The starting design is a 113-residue nanobody that has no reliably modelled position on its target, the FDX-ACB domain of the phenylalanine--tRNA ligase beta subunit from Geobacter sulfurreducens. However plausible they look, the structures and binding effects described here are all computed, not measured.

Target sequence: SRFPDTFRDIAILVADETPAADIVRCIDGLRIREIESAAVFDLYKGVHVPEGKKSIAVRVRYRSTEKTLSDDEVSPLHQKVVDSLVAKLGATIR

Starting nanobody: QVQLVESGGGLVQPGRSLRLSCAASGYTISFSEDAWYRQAPGKQRELVASIDSGGSTNYADSVKGRFTISRDNGKNTVYLQMNSLKPEDTAVYYCNVLARFYWGQGTQVTVSS

In silico complex, binder last:
Amino acid sequence: SRFPDTFRDIAILVADETPAADIVRCIDGLRIREIESAAVFDLYKGVHVPEGKKSIAVRVRYRSTEKTLSDDEVSPLHQKVVDSLVAKLGATIR
Amino acid sequence: QVQLVESGGGLVQPGRSLRLSCAASGYTISFSEDAWYRQAPGKQRELVASIDSGGSTNYADSVKGRFTISRDNGKNTVYLQMNSLKPEDTAVYYCNVLARFYWGQGTQVTVSS
């Protein structure tokens, strides 16, 4: 695509046993065409993380083949991603 | 690409005030936990103040009533208002956004006669 992407980062709290692949599959399963990629890029387990949980940083990249996406266009798509992670994986948004 | 630029530190006399700012670029502060930490020489880095995604704040006991964390989404900036400064507040102060994942380089605050 000749149009630039944009991204949003999410910090989520999930159970220790949640594989990174489940997070990516959850996002891919939404079938949102404007999502170019989703990746876990960091993990934190320490002070202020409840026992049995881990904190995961996720980057979601948004892109269109037809235009540069605005913040107003990305925000509702990103909210769907957030809502799905909460609903399907029991994630807590940090 | 994500950058946090801290400012507002310096040398001040006890009892005075400083306002620290942490301007974010390449990242939109809005729905994450953001915080200020500090580290005095020979001590571990400690949480000073935090503000969660809903706007609820938390403070270390040593700063309650004197320090105020706030966030201005329009300016993409997190603030720490520090009033009634004491020598014990001397430290490098670090901005943290996205719940511990992004850190600034730190700004020195020195409270001394």

Residues are numbered sequentially along each chain, not by an antibody scheme. Every swap is made in the binder, and each round builds on and is compared with the incumbent, the best design so far.

In round 1, p.Leu98Met in CDR3 is predicted to leave binding about the same. Methionine lies against target Asp9, Ile10, Ala11 and Ala57, whereas the leucine design has no dependable placement. These contacts bring no clear advantage, and Leu98 stays.

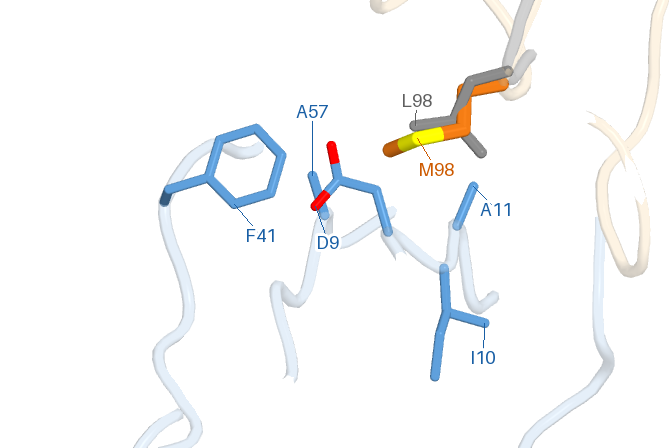
The p.Leu98Met swap, old side chain in gray and new in orange, with target Asp9, Ile10, Ala11, Phe41 and Ala57 in blue. In every panel, a dashed line is a polar contact in that particular model; some don't hold up in repeat predictions, and the text doesn't count them.

Round 2 tries p.Arg100Gly, with little change in predicted binding. Removing this long, positive CDR3 side chain leaves the nanobody's position as uncertain as before, so there are no contacts to interpret. Arg100 is retained.

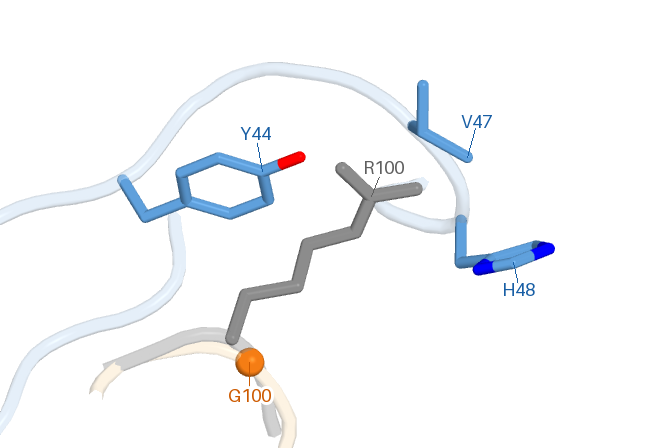
The p.Arg100Gly swap with target Tyr44, Val47 and His48.

Round 3 pairs p.Asn58Glu with p.Leu98Pro and is predicted to weaken binding. One swap adds negative charge to CDR2 and the other constrains the CDR3 backbone. Neither design docks convincingly, and this round alone cannot separate the two effects.

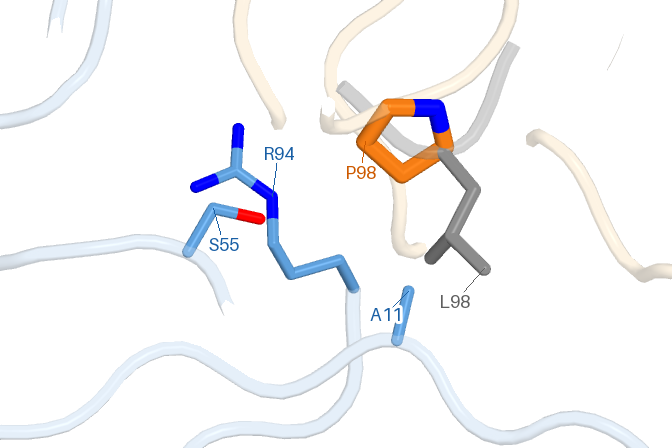
The p.Leu98Pro swap with target Ala11, Ser55 and Arg94, the old binder overlaid on the new pose.

In round 4, p.Leu98Pro alone is also predicted to weaken binding. The pose remains unresolved, but proline is evidently unfavorable on its own, perhaps because it removes a backbone hydrogen-bond donor and restricts the loop's shape.

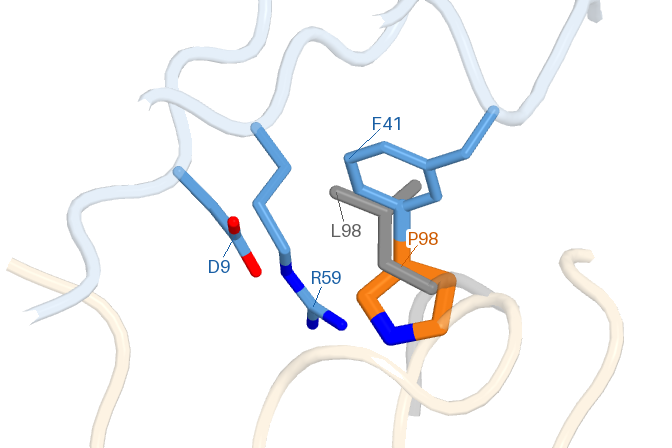
The p.Leu98Pro swap with target Asp9, Phe41 and Arg59, the old binder overlaid on the new pose.

Round 5 combines p.Arg100Val and p.Tyr102Arg, and weaker binding is predicted. The pair shifts a positive charge along CDR3 and removes an aromatic ring. With no trustworthy pose before or after, contacts cannot explain the loss.

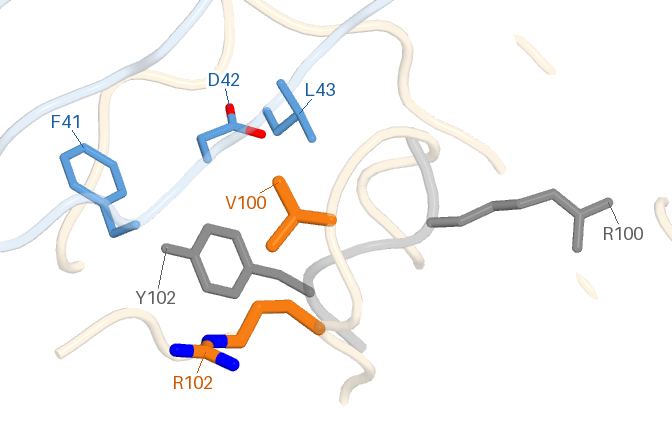
The p.Arg100Val and p.Tyr102Arg swaps with target Phe41, Asp42 and Leu43, the old binder overlaid on the new pose.

In round 6, p.Ala99Arg is predicted to strengthen binding greatly. The nanobody now takes a defined position, with the new CDR3 arginine resting against target Arg94 and hydrogen bonding to its backbone. Both side chains are positive, so the benefit probably comes from arginine's reach and hydrogen-bond donors, which alanine lacks. This design becomes the incumbent.

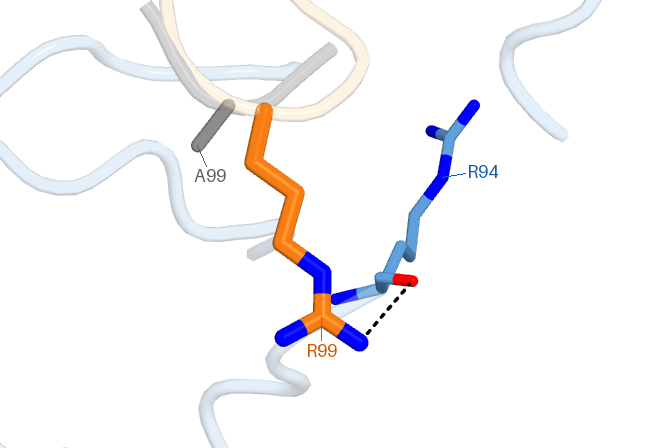
The p.Ala99Arg swap with target Arg94, the old binder overlaid on the new pose.

Round 7 introduces p.Phe31Tyr and p.Gly54Thr, leaving predicted binding essentially unchanged. In CDR1, either ring at position 31 touches target Phe7, Asp9 and Arg59, and the backbone hydrogen bond to the Asp9 backbone persists. In CDR2, Thr54 presses on the target's helical Asp71, which glycine only grazes, while binder Leu98 gains contact with target Ala57. The extra packing yields no net benefit, and neither swap is kept.

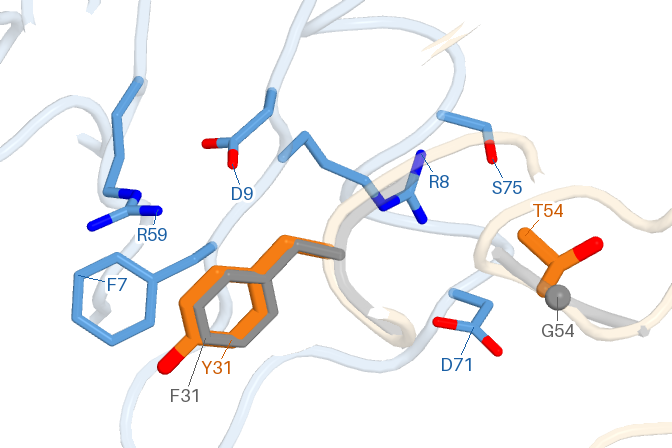
The p.Phe31Tyr and p.Gly54Thr swaps with target Phe7, Arg8, Asp9, Arg59, Asp71 and Ser75.

In round 8, p.Tyr27Lys and p.Phe101Arg together are predicted to weaken binding sharply. In the incumbent, CDR1 Tyr27 hydrogen bonds to target Asp9 and lies against Asp9 and Phe41. CDR3 Phe101 covers a patch of target strands formed by Ala11, Asp42, Leu43, Tyr44, Ser55, Ile56 and Ala57. The variant loses its defined pose, plausibly because flexible, charged chains replace ring packing poorly, though each swap's share is unknown.

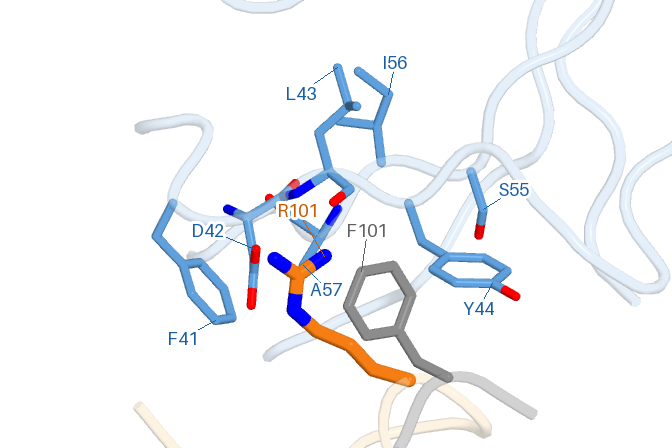
The p.Phe101Arg swap with target Phe41 to Tyr44 and Ser55 to Ala57, the variant overlaid on the earlier pose.

Round 9 tests p.Ser32Glu, and predicted binding weakens greatly. Serine in CDR1 scarcely reaches target Asp9, whereas glutamate lies against it, and binder Leu98 loses contact with target Ile10. Repulsion between two neighboring carboxylates is the likely cause.

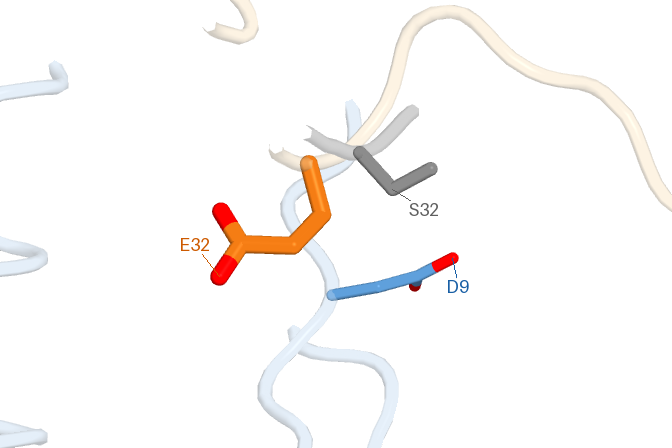
The p.Ser32Glu swap with target Asp9.

For p.Phe31Trp with p.Phe101Leu in round 10, the prediction is much weaker binding. The nanobody can no longer be placed with confidence. Tryptophan may crowd the surface around target Phe7, Asp9 and Arg59, or leucine may underfill the broad patch beneath Phe101; the pairing leaves both possibilities open.

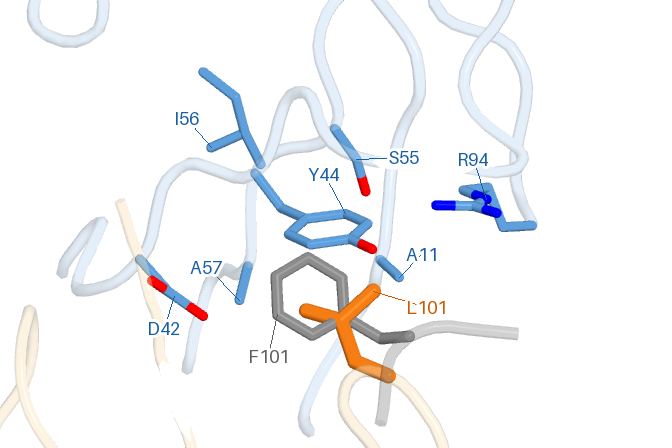
The p.Phe101Leu swap with target Ala11, Asp42, Tyr44, Ser55 to Ala57 and Arg94.

Round 11 combines p.Phe31Gly and p.Ser53Ala and is predicted to strengthen binding. Gly31 gives up the ring's packing but keeps the backbone hydrogen bond with target Asp9, and binder Thr28 now meets target Phe7. In CDR2, Ala53 settles against target Arg8, which serine only brushes. Removing the ring may let CDR1 seat better, although either swap could contribute. Both join Arg99 in the new incumbent.

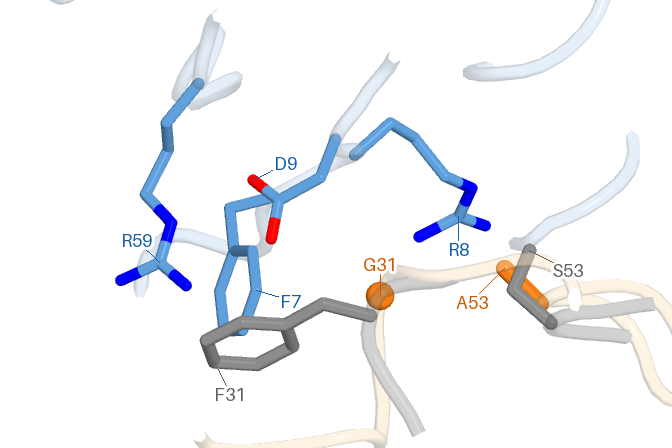
The p.Phe31Gly and p.Ser53Ala swaps with target Phe7, Arg8, Asp9 and Arg59.

In round 12, p.Arg99Trp and p.Phe101Lys are predicted to weaken binding severely. The incumbent's contacts with target Arg94 and the patch around Tyr44 give way to an uncertain pose. Losing the helpful arginine and putting a charge on a largely nonpolar surface could each be responsible.

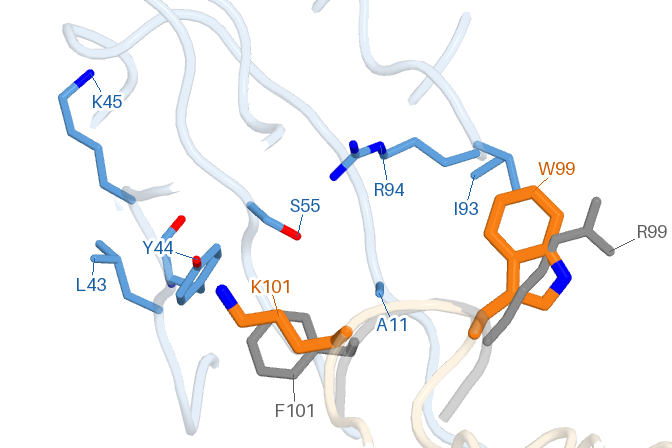
The p.Arg99Trp and p.Phe101Lys swaps with target Ala11, Leu43, Tyr44, Ser55 and Arg94, the variant overlaid on the earlier pose.

Round 13 makes the single swap p.Ala53Thr, which is predicted to weaken binding. Threonine keeps alanine's contact with target Arg8 and adds hydrogen bonds to Arg8 and Asp71, so the contacts do not explain the decline. The new bonds may not repay the cost of fitting a branched, polar group here.

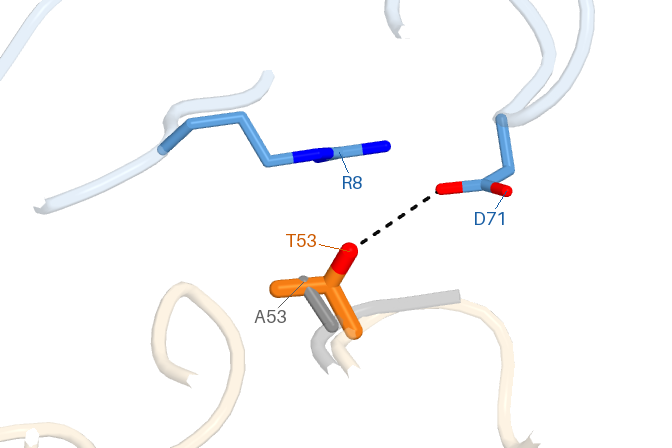
The p.Ala53Thr swap with target Arg8 and Asp71.

With p.Tyr27Gln and p.Tyr102Arg in round 14, binding is expected to weaken greatly. Gln27 still touches target Phe41 but loses tyrosine's hydrogen bond and packing with Asp9. Arg102 trades tyrosine's hydrogen bond and packing with target Asp42 for a salt bridge to it and a hydrogen bond to the Leu43 backbone. The backbone of binder Thr28 also gains a hydrogen bond to target Arg59. These polar gains apparently fail to make up for one or both tyrosines.

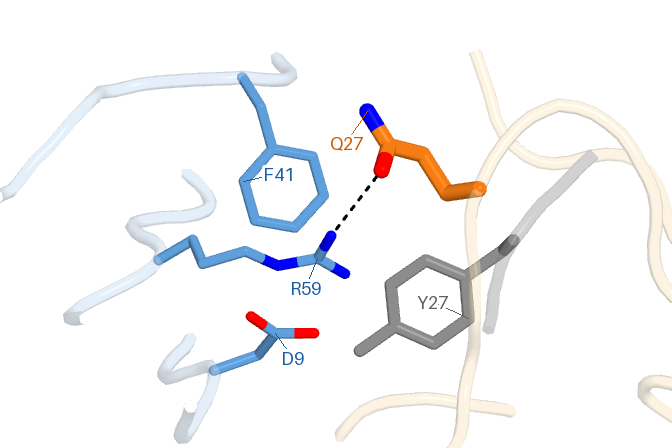
The p.Tyr27Gln swap with target Asp9, Phe41 and Arg59.

In round 15, p.Gly31Tyr is predicted to weaken binding. The backbone bond to target Asp9 remains and ring contacts with Phe7, Asp9 and Arg59 return, but binder Thr28 loses its contact with Phe7. This isolates a preference for glycine over tyrosine and suggests that a ring here interferes with how the rest of CDR1 sits.

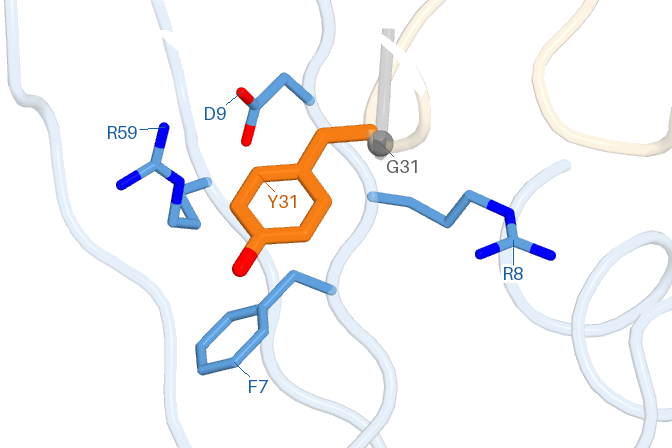
The p.Gly31Tyr swap with target Phe7, Arg8, Asp9 and Arg59.

Round 16 joins p.Gly31Ser to p.Phe101Tyr, and modelled binding weakens. Ser31 keeps the backbone bond, touches target Phe7 and adds a hydrogen bond to Asp9. Tyr101 hydrogen bonds to target Asp42 and the backbones of Leu43 and Tyr44, while retaining phenylalanine's packing except with Leu43. Stripping water from the new hydroxyls may cost more than their bonds return, but neither swap is tested alone.

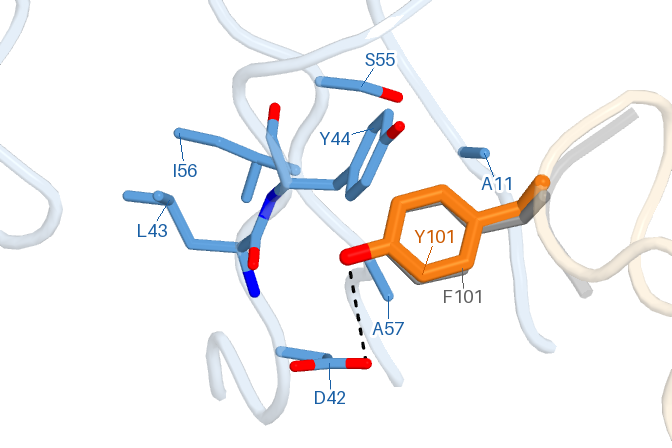
The p.Phe101Tyr swap with target Ala11, Asp42 to Tyr44 and Ser55 to Ala57.

In round 17, p.Asp34Ser is predicted to weaken binding. Neither residue at this CDR1 position makes a lasting contact with the target, so the interface offers no explanation. An indirect effect on the nanobody's loop shape is possible.

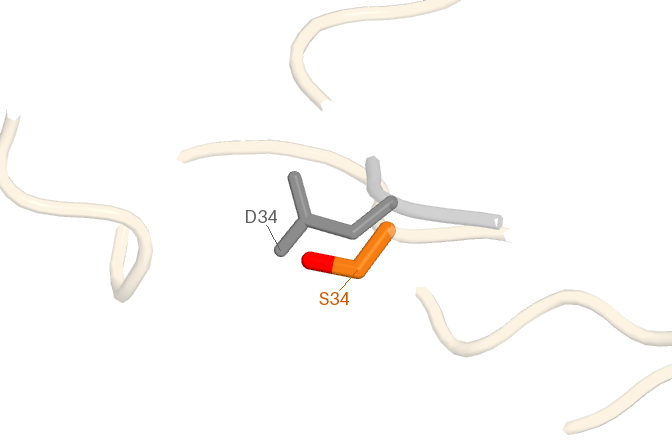
The p.Asp34Ser swap, with no target residue near enough to be drawn.

Round 18 brings p.Gly31Phe and p.Gly54Leu, for which much weaker binding is predicted. Phe31 keeps the backbone bond and covers target Phe7, Asp9 and Arg59, while binder Thr28 again loses Phe7. Leu54 presses on target Asp71, which glycine hardly reaches, and binder Arg99 regains a hydrogen bond to the Arg94 backbone that the incumbent lacks. The ring probably carries a penalty like that in round 15, and leucine's bulk may add to it.

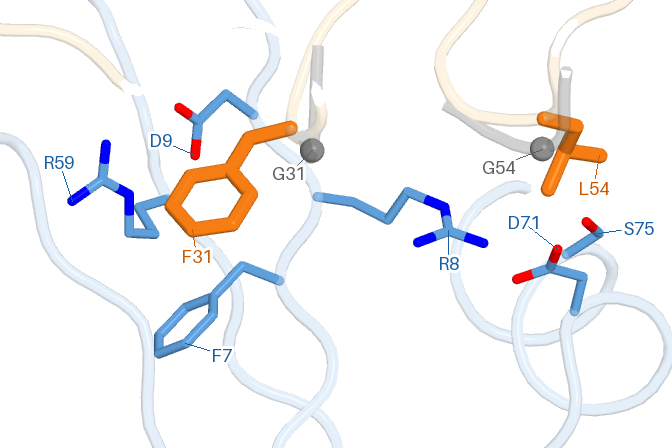
The p.Gly31Phe and p.Gly54Leu swaps with target Phe7, Arg8, Asp9, Arg59, Asp71 and Ser75.

The best design overall is the incumbent from round 11, carrying p.Phe31Gly, p.Ser53Ala and p.Ala99Arg. It has a confidently modelled interface and is predicted to bind far more strongly than the starting nanobody.

Final sequence: QVQLVESGGGLVQPGRSLRLSCAASGYTISGSEDAWYRQAPGKQRELVASIDAGGSTNYADSVKGRFTISRDNGKNTVYLQMNSLKPEDTAVYYCNVLRRFYWGQGTQVTVSS

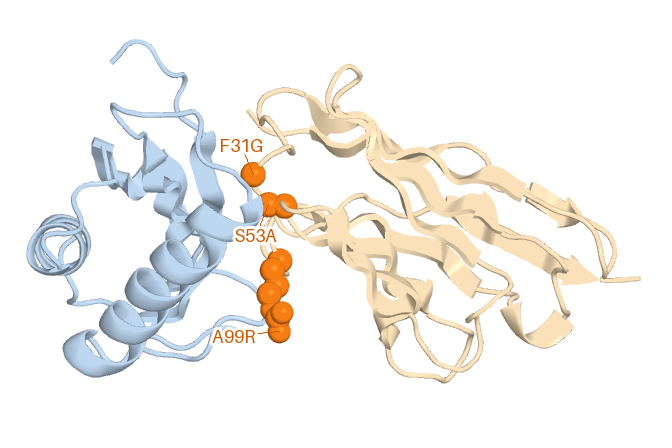
The whole final complex, with the target in pale blue, the binder in pale orange and side chains that differ from the start as orange spheres.

The predictions favor a binder that covers the target's strands with CDR3 and CDR1. In CDR3, arginine at 99 is the one large gain traced to a single swap; it lies against target Arg94, as does binder Arg100 despite their like charges. Leu98 supplies nonpolar contact with target Asp9, Ile10 and Ala11, Phe101 spans the patch around target Tyr44 and Ile56, and Tyr102 hydrogen bonds to target Asp42. In CDR1, Tyr27 offers a ring to target Phe41 and a hydrogen bond to Asp9. Every variant replacing one of these three aromatics fares worse, though always alongside a second swap.

Near target Phe7, Arg8 and Asp9, the predictions favor small binder residues: glycine at 31, which bonds through its backbone and appears to let Thr28 reach Phe7, and alanine at 53 against Arg8. Asp34 is worth keeping despite its lack of steady target contact. Single swaps argue against glutamate at 32 beside target Asp9, proline at 98, tyrosine at 31 and threonine at 53, while paired swaps caution against a positive charge at 101. On this surface, added hydrogen bonds or packing do not by themselves mean stronger predicted binding.